An antibody Fv against a Roseburia helix-turn-helix protein

An aspartate near the end of a helix sits in the middle of this binding site, with hydrophobic side chains on one side and an asparagine and a histidine on the other. It belongs to an HTH cro/C1-type domain-containing protein from an unclassified Roseburia. All structures and changes in binding described here are computed from modelled interfaces, and none is measured.

Target: MNIDILFKKEYNAIYKKIFPESENIMSWNLLKRERKMAKTITEKLAIYIADNHLSVTQVARDTAISEDKLQVGAKESLNATEFLELCSYLNVKPEELKKW

Starting Fv: VH: QVQLTESGPGLVAPSQSLSITCTVSGFSLTSFGVHWVRQPPGKGLEWLVVIYVNGNTAYNSALKSRLSISKDNSKSQVFLKMNSLQTDDTAMYYCARRAGMDYWGQGTTLTVSS VL: DIELTQSPATLSVTPGDSVSLSCRASQSIELYLHWYQQKSHESPRLLIKYANMLDSGIPSRFSGSGSGTDFTLSINSVETEDFGMYFCQQSYTRVFTFGGGTKLEIK

Co-folded model of the target and the binder:
């Protein structure tokens, strides 16, 4: 059984559920295979939270994401579900992060 | 491409009020906050004020009583007002994006003189 | 308000020298420290964000380090275009502050 195919289906389904109007779906394979990309995306969102002076504690409470993934200098990366839900919470389109 | 452009009156008499506009392009005011920073001639940088995406604001403690900031998201404009101008308010006035300010305008010079 | 103290006030160097500029905060600001370069008659330019993150397009000879109260901007092998003013700025509190600046000048 190819576990990557299963995760791709779940990722795409979650993506379309959260962002039904999006024209560009960030590839699950690109996101998964690019460990540097996942770390970079996590850091970009942590910086966004910091830049807007949002409460890490409140964001963590509202998204059920660990504070350890939301702080500048985070040591752990967001998983795909956390990434998409955080983008939705922040009203940020996932495809726009590549341009940040 | 991201751009910020300041526009203001240039020369103003003491005791009058300043109004400066920051016009932004290449990003939305619903995505990033905008700051105002000034620099007197030959001097350092002084942060003035921010307006965040949700409209929340914060002001330089020493200048708070004289400053106000607002924005119009649909026009991509941020507005700075400063009252009771004195000659030591003469400076270059910049607007800039984000907390680590990655994009700055070219600045607009304000001279306060009789 | 958080006070940022930059030292030295002026640093005179020859191109090719490696240098370090200091910024010290009056209380912990964690990693919420940014570095800017400003050349004569130009707007400030972001070099380093959040203590150690090189901004896009900035040469790799620039680096930042530190956390809490003590921060350093390092320039490995200063080039002629690097001369100018350097400012640190904190975004930890609601009220932002800049340091007084360090002038990097040719010896």
């Amino acid at each position: 059984m190819n576990i990557d195919i299963l995760f791709k289906k779940e990722y795409n389904a979650i993506y379309k559920k959260i962002f039904p109007e999006s024209e560009n779906i960030m590839s699950w394979n690109l996101l998964k295979r690019e460990r540097k990309m996942a770390k970079t995306i996590t850091e970009k969102l942590a910086i966004y939270i910091a830049d807007n002076h949002l409460s890490v504690t409140q964001v963590a409470r509202d998204t059920a994401i660990s504070e350890d993934k939301l702080q500048v200098g985070a040591k752990e990366s967001l998983n795909a579900t956390e990434f998409l839900e955080l983008c939705s919470y922040l009203n940020v389109k996932p495809e726009e992060l590549k341009k940040w | 491409q991201v751009q910020l452009t300041e526009s203001g009156p240039g020369l103003v008499a003491p005791s009058q009020s300043l109004s400066i506009t920051c016009t932004v392009s290449g990003f939305s005011l619903t995505s990033f906050g905008v700051h105002w920073v000034r620099q007197p001639p030959g001097k350092g940088l002084e942060w003035l004020v921010v307006i965040y995406v949700n409209g929340n604001t914060a002001y330089n403690s020493a200048l708070k009583s004289r400053l106000s900031i607002s924005k119009d998201n649909s026009k991509s404009q941020v507005f700075l007002k400063m009252n009771s101008l004195q000659t030591d308010d003469t400076a270059m006035y910049y607007c800039a994006r984000r907390a680590g300010m990655d994009y700055w305008g070219q600045g607009t010079t304000l001279t306060v003189s009789s | 308000d958080i006070e940022l103290t930059q030292s030295p006030a002026t640093l005179s160097v020859t191109p090719g020298d490696s240098v370090s500029l200091s910024c010290r905060a009056s209380q912990s600001i964690e990693l919420y420290l940014h570095w800017y370069q400003q050349k004569s008659h130009e707007s400030p330019r972001l070099l380093i964000k959040y203590a150690n993150m090189l901004d896009s397009g900035i040469p790799s000879r620039f680096s930042g380090s530190g956390s809490g109260t003590d921060f350093t901007l390092s320039i490995n092998s200063v080039e002629t275009e690097d001369f100018g003013m350097y400012f640190c700025q904190q975004s930890y509190t609601r009220v932002f502050t800049f340091g007084g600046g360090t002038k990097l000048e040719i010896k």

Numbering runs sequentially along each chain, without an antibody numbering scheme. Binder residues are marked VH or VL, and unmarked residues are the target's. The aspartate is D51. Like E43, I47, Y48, A50 and N52 it is helical, while H53, V72 and W100 lie in loops. Each mutant is built on the current lead, initially the starting Fv, and compared with it.

The first mutant is VH A99→S/G100→Y, in CDR-H3, where the alanine packs against D51 and the glycine grazes it. Predicted binding is essentially unchanged, so the lead stays. The serine hydrogen-bonds to D51 and the new tyrosine reaches I47, but VL Y50 loses its hydrogen bonds to D51. The gains and losses may simply cancel.

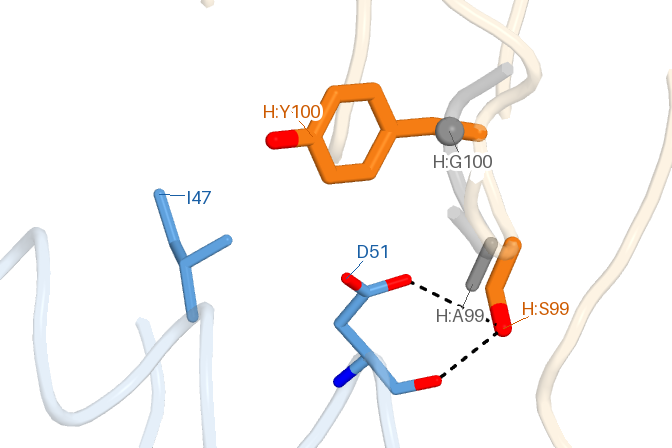
VH A99→S/G100→Y near I47 and D51, with old side chains gray, new ones orange and target residues blue. Each close-up shows one of several predicted models, with close polar atoms joined by dashes; only those that persist from model to model count as bonds in the text.

Next comes VH Y52→R/V53→D with VL Y50→F. In CDR-H2, VH Y52 packs on N52 and VH V53 brushes it. In CDR-L2, VL Y50 covers I47, A50 and V72 and hydrogen-bonds to D51. The combination is expected to hurt. The arginine lies against N52 and H53, the aspartate bonds to Y48, and the phenylalanine keeps the packing without the hydrogen bonds. Partly burying new charges may be costly, though no mutation is isolated.

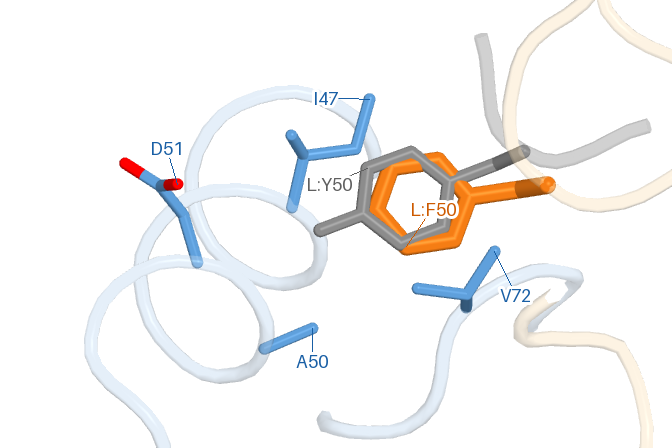
VL Y50→F beside I47, A50, D51 and V72.

VH F32→I with VL L31→I/Y92→H alters a CDR-H1 ring resting on Y48 and W100, a CDR-L1 leucine skimming V72, and a CDR-L3 tyrosine whose backbone bonds to H53. This is predicted to impair binding. VL I31 now packs on V72, but VH I32 scarcely reaches W100 and the backbone bond to H53 disappears. A short branched chain is probably a poor substitute for a ring against aromatic neighbors.

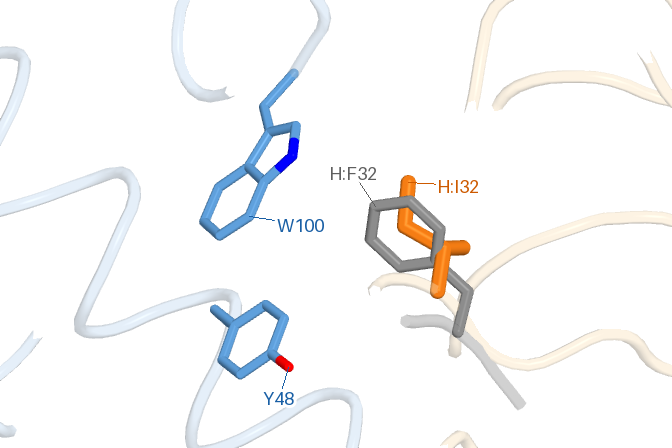
VH F32→I with Y48 and W100.

In VH G33→P with VL T93→S, both original residues are marginal: the CDR-H1 glycine just touches N52, and the CDR-L3 threonine just touches H53. The pair is predicted to improve binding and becomes the current lead. The new residues also make only light contact, but VH V53 now packs on N52 and the VH A99 backbone bonds to D51. Proline restricts backbone motion and may settle the neighboring loops, although the serine could contribute too.

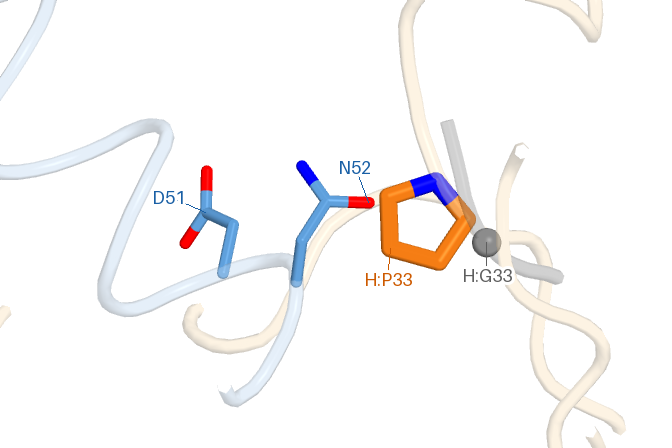
VH G33→P next to D51 and N52.

VH A99→L/G100→V enlarges the alanine now bonded to D51 and the glycine beside it. The model expects this to hurt badly and finds no reliable way to place the Fv. Plausibly, hydrophobic bulk at VH 99 crowds a carboxylate that needs polar partners.

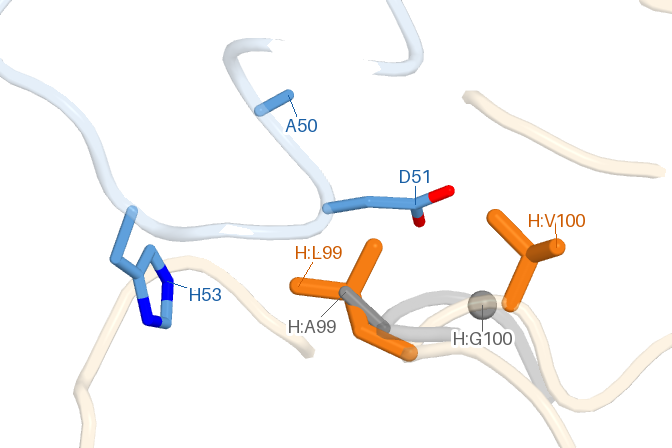
VH A99→L/G100→V near A50, D51 and H53.

VH F32→H/A99→T with VL F96→A changes the ring on W100, the same alanine, and a CDR-L3 residue with no stable target contact. Binding is predicted to weaken. The histidine still meets W100 and the threonine bonds to the D51 backbone, but the VH A99 backbone bond is gone and VH R98 no longer packs on D51. Even a small branched residue may disturb this arrangement.

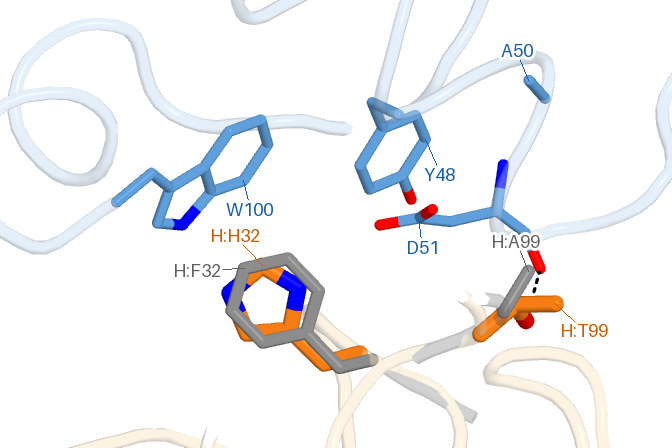
VH F32→H/A99→T with Y48, A50, D51 and W100.

VH R98→K/A99→R with VL S91→G replaces the arginine that forms a salt bridge with D51, the adjacent alanine, and a serine at the fringe of H53. A severe loss of binding is predicted, and no convincing complex emerges. More positive charge near an aspartate sounds attractive, but lysine lacks arginine's flat bonding group, and a long chain at VH 99 may not fit.

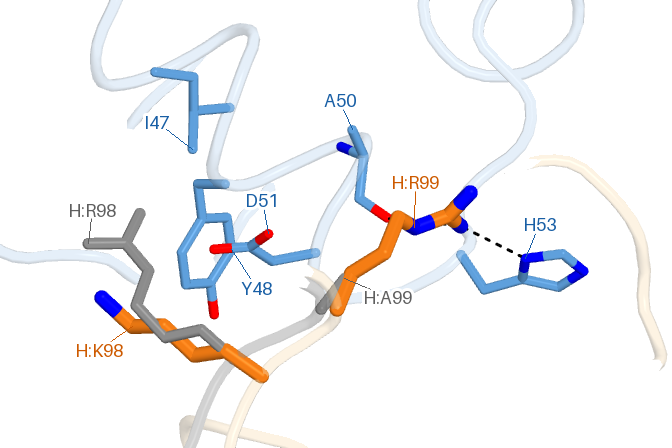
VH R98→K/A99→R among I47, Y48, A50, D51 and H53.

VH F32→P/A99→T revisits the contacts with W100 and D51. It is expected to hurt greatly. The proline has no lasting contact with the target, and the threonine behaves as before, with VH R98 again losing its packing. Since the earlier threonine mutant fares less badly, losing the ring at VH 32, or constraining the backbone there, probably adds to the damage.

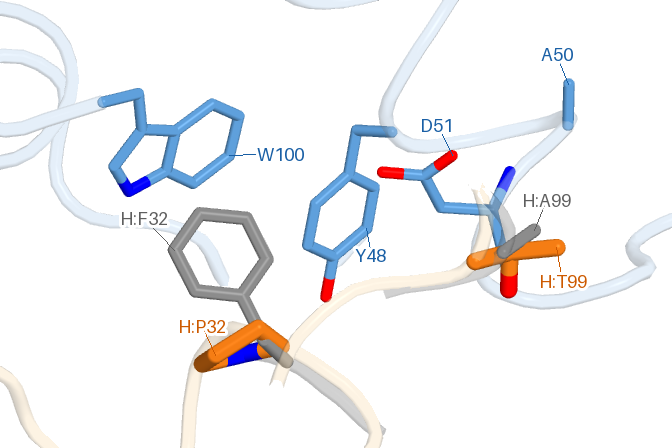
VH F32→P/A99→T with Y48, A50, D51 and W100.

VL Y50→K/Y92→Q/S93→L changes the tyrosine spanning I47, A50 and V72, together with the CDR-L3 residues that bond to and brush H53. The mutant is predicted to impair binding sharply, and its position on the target is uncertain. Lysine would put a charge where a ring covers hydrophobic surface, which is one likely cause.

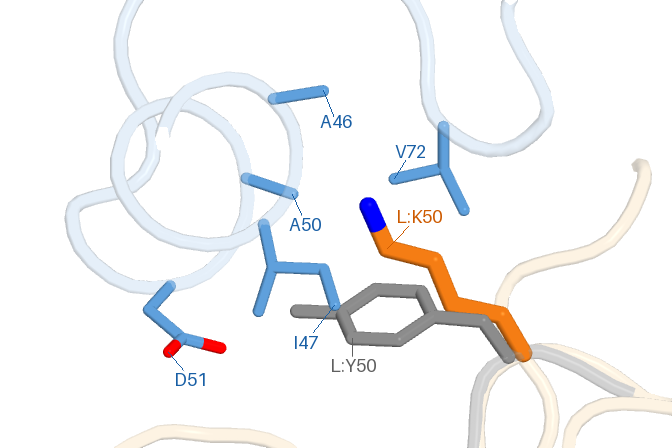
VL Y50→K, laid onto the lead's pose, with A46, I47, A50, D51 and V72.

VH R98→G with VL Y50→W alters both side chains that form polar bonds to D51. The change is expected to hurt. Tryptophan still covers I47, A50 and V72, and VH S31 gains a hold on W100, but the salt bridge and the tyrosine's hydrogen bonds are lost. Leaving D51 without a charged partner probably outweighs the gains.

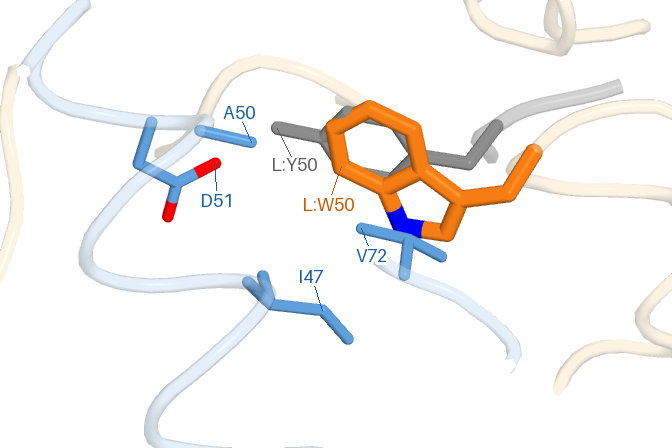
VL Y50→W against I47, A50, D51 and V72.

VH Y52→S with VL Y50→M/M53→I replaces the ring now lying on N52 and H53, the ring over the hydrophobic patch, and a CDR-L2 methionine touching E43, I47 and V72. Predicted binding falls steeply, with no dependable placement of the Fv. Removing aromatic surface on both sides of D51 may leave too little to position the antibody.

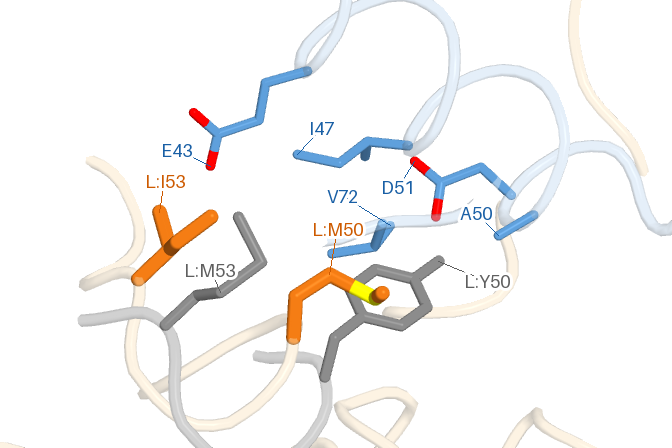
VL Y50→M/M53→I near E43, I47, A50, D51 and V72.

VH S31→P/G100→H with VL S91→I involves only light contacts: VH S31 with Y48, N52 and E96, VH G100 with D51, and VL S91 with H53. It is predicted to impair binding greatly. Yet the proline packs on W100, the histidine bonds to D51, and the isoleucine backbone bonds to H53. Meanwhile VH R98 loses its packing on D51 and VH A99 its backbone bond, suggesting that new contacts cannot pay for unsettling the central ones.

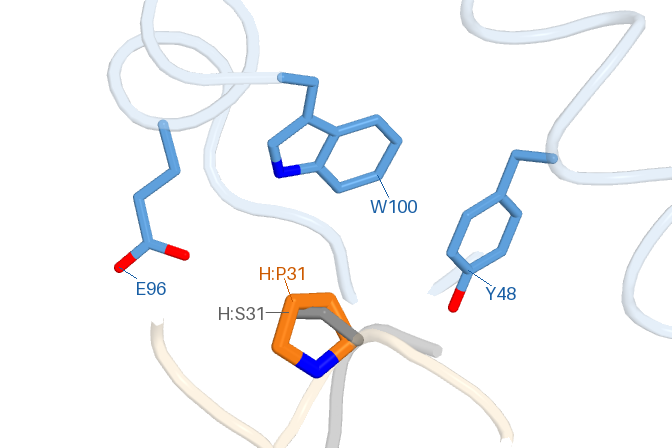
VH S31→P with Y48, E96 and W100.

VH S31→G with VL Y32→W/Y92→G changes that peripheral serine, a CDR-L1 tyrosine grazing A50, and the tyrosine bonded through its backbone to H53. A large drop in binding is expected, and the model cannot settle on a complex. The old contacts explain little, though glycines may loosen the loops and tryptophan may crowd them.

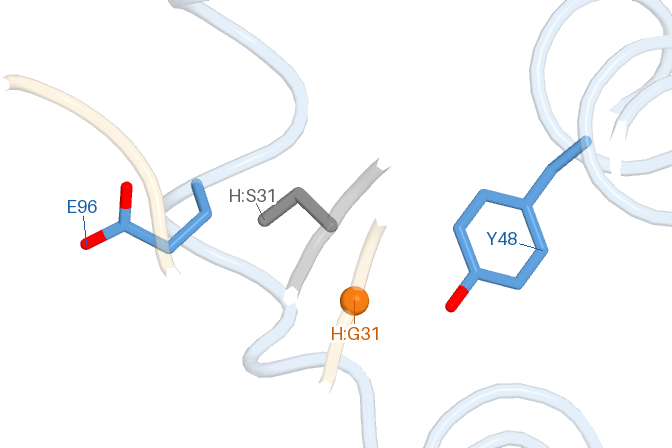
VH S31→G beside Y48 and E96.

VH T30→S/S31→R stays at the edge of CDR-H1, where both residues skim Y48 and the serine also approaches N52 and E96. It is predicted neither to help nor to hurt appreciably, and is not kept. The arginine forms a salt bridge with E96, packs on V92 and bonds to the N91 backbone. At an exposed rim, such contacts may only repay the cost of displacing water and ordering a long side chain.

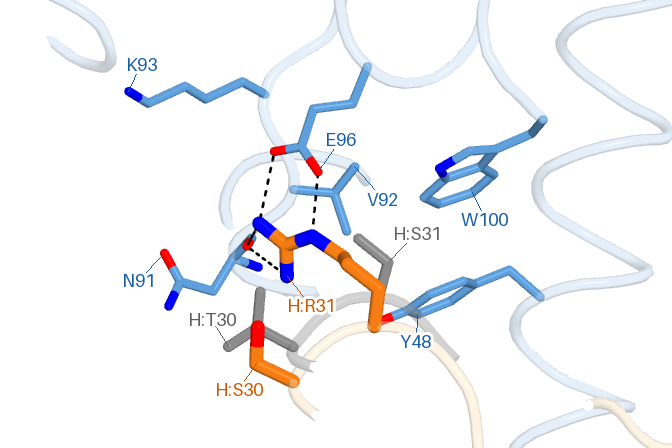
VH T30→S/S31→R with Y48, N91, V92, K93, E96 and W100.

VH P33→K/A99→K with VL Y50→K puts lysines in place of the proline bordering D51 and N52, the alanine bonded to D51, and the ring over I47, A50 and V72. This is expected to hurt severely, and no trustworthy pose results. Clustered positive charges may repel one another and VH R98, while covering the hydrophobic patch poorly.

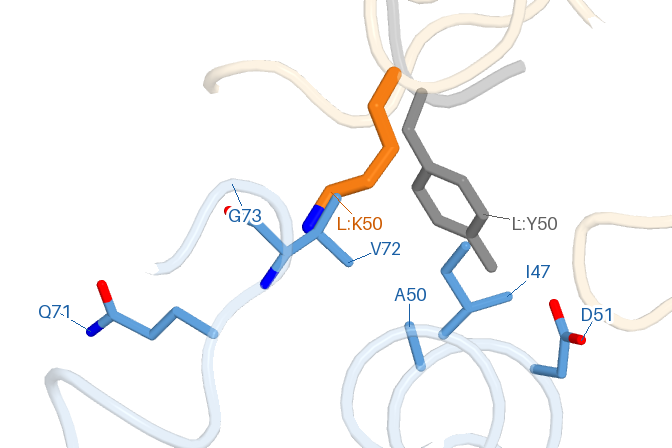
VL Y50→K, laid onto the lead's pose, with I47, A50, D51, Q71, V72 and G73.

VH P33→D with VL K49→R/Y50→R changes the same proline and tyrosine, plus a framework lysine that just reaches I47. Binding is predicted to be far weaker, and the Fv has no well-defined position. The new aspartate would sit near the like charge of D51, and arginine probably suits the hydrophobic patch no better than lysine.

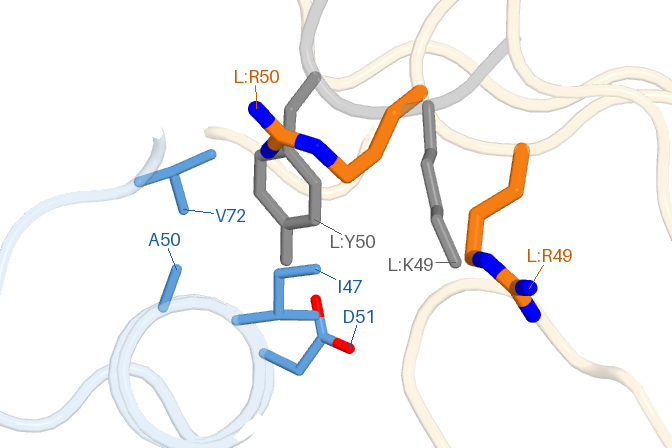
VL K49→R/Y50→R near I47, A50, D51 and V72.

VL Y32→H/Y50→F/F96→L replaces the tyrosine grazing A50, the tyrosine that covers the patch and bonds to D51, and the phenylalanine with no stable target contact. The mutant is predicted to improve binding and becomes the current lead. VL F50 retains the hydrophobic packing, VL H32 still grazes A50, and VL L96 stays off the target. Elsewhere, VL R94 packs on H53 and bonds to its backbone, and VH P33 packs on D51 as VH A99 eases away. The smaller residues may let CDR-L3 seat better. Because VL Y50→F also appears in an earlier, unfavorable mutant, the hydroxyl seems dispensable here without its removal being clearly beneficial.

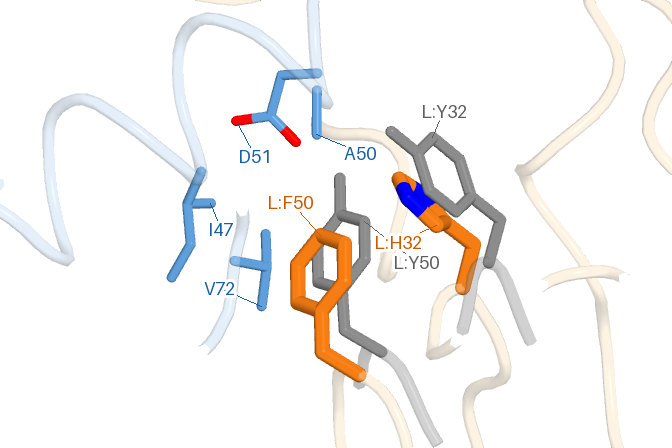
VL Y32→H/Y50→F with I47, A50, D51 and V72.

VH A99→P with VL F50→L changes the alanine whose backbone bonds to D51 and the ring on I47, A50 and V72. The model predicts greatly impaired binding. Proline, which has no backbone NH, packs on D51 without the bond. Leucine keeps I47 and V72 but misses A50, and VL M53 leaves E43. Either the lost bond or the reduced coverage could be responsible.

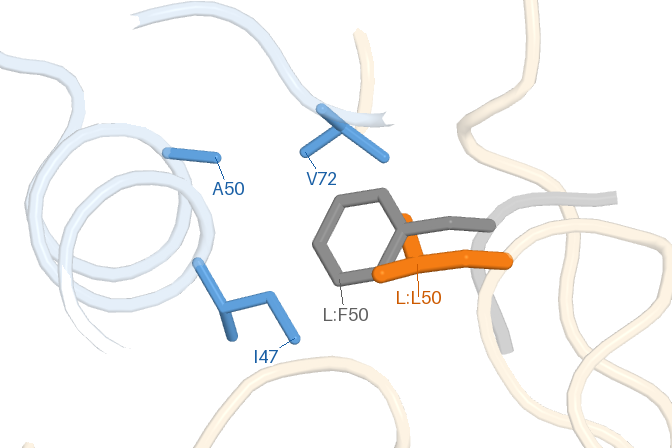
VL F50→L with I47, A50 and V72.

The best design therefore carries VH G33→P and VL Y32→H/Y50→F/T93→S/F96→L. It has a confidently modelled interface and is predicted to bind far better than the starting Fv.

Final Fv: VH: QVQLTESGPGLVAPSQSLSITCTVSGFSLTSFPVHWVRQPPGKGLEWLVVIYVNGNTAYNSALKSRLSISKDNSKSQVFLKMNSLQTDDTAMYYCARRAGMDYWGQGTTLTVSS VL: DIELTQSPATLSVTPGDSVSLSCRASQSIELHLHWYQQKSHESPRLLIKFANMLDSGIPSRFSGSGSGTDFTLSINSVETEDFGMYFCQQSYSRVLTFGGGTKLEIK

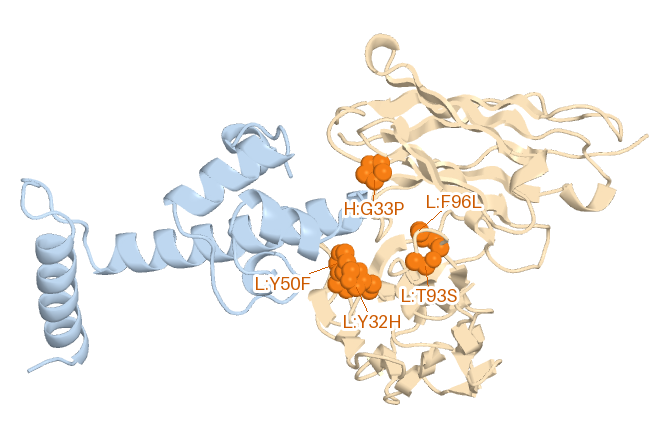
The final complex, with the target pale blue, the binder pale orange and side chains that differ from the start as orange spheres.

The predictions favor a binder organized around D51, with arginine at VH 98 for the salt bridge, a small unbranched residue at VH 99 that can bond through its backbone, and proline nearby at VH 33. The patch formed by I47, A50 and V72 favors an aromatic ring at VL 50, where phenylalanine suffices, flanked by VL L31 and VL M53. On the other side of the site, the favored design keeps VH F32 on W100 and VH Y52 and VH V53 on N52, while H53 is held by VH Y52, VL R94 and the VL Y92 backbone.

The predictions disfavor bulk or proline at VH 99, charged or aliphatic residues at VL 50, loss of the ring at VH 32, and added charges crowding D51. An extra salt bridge at the rim brings no expected gain. Since every mutant combines several mutations, these preferences are inferences from the overall pattern.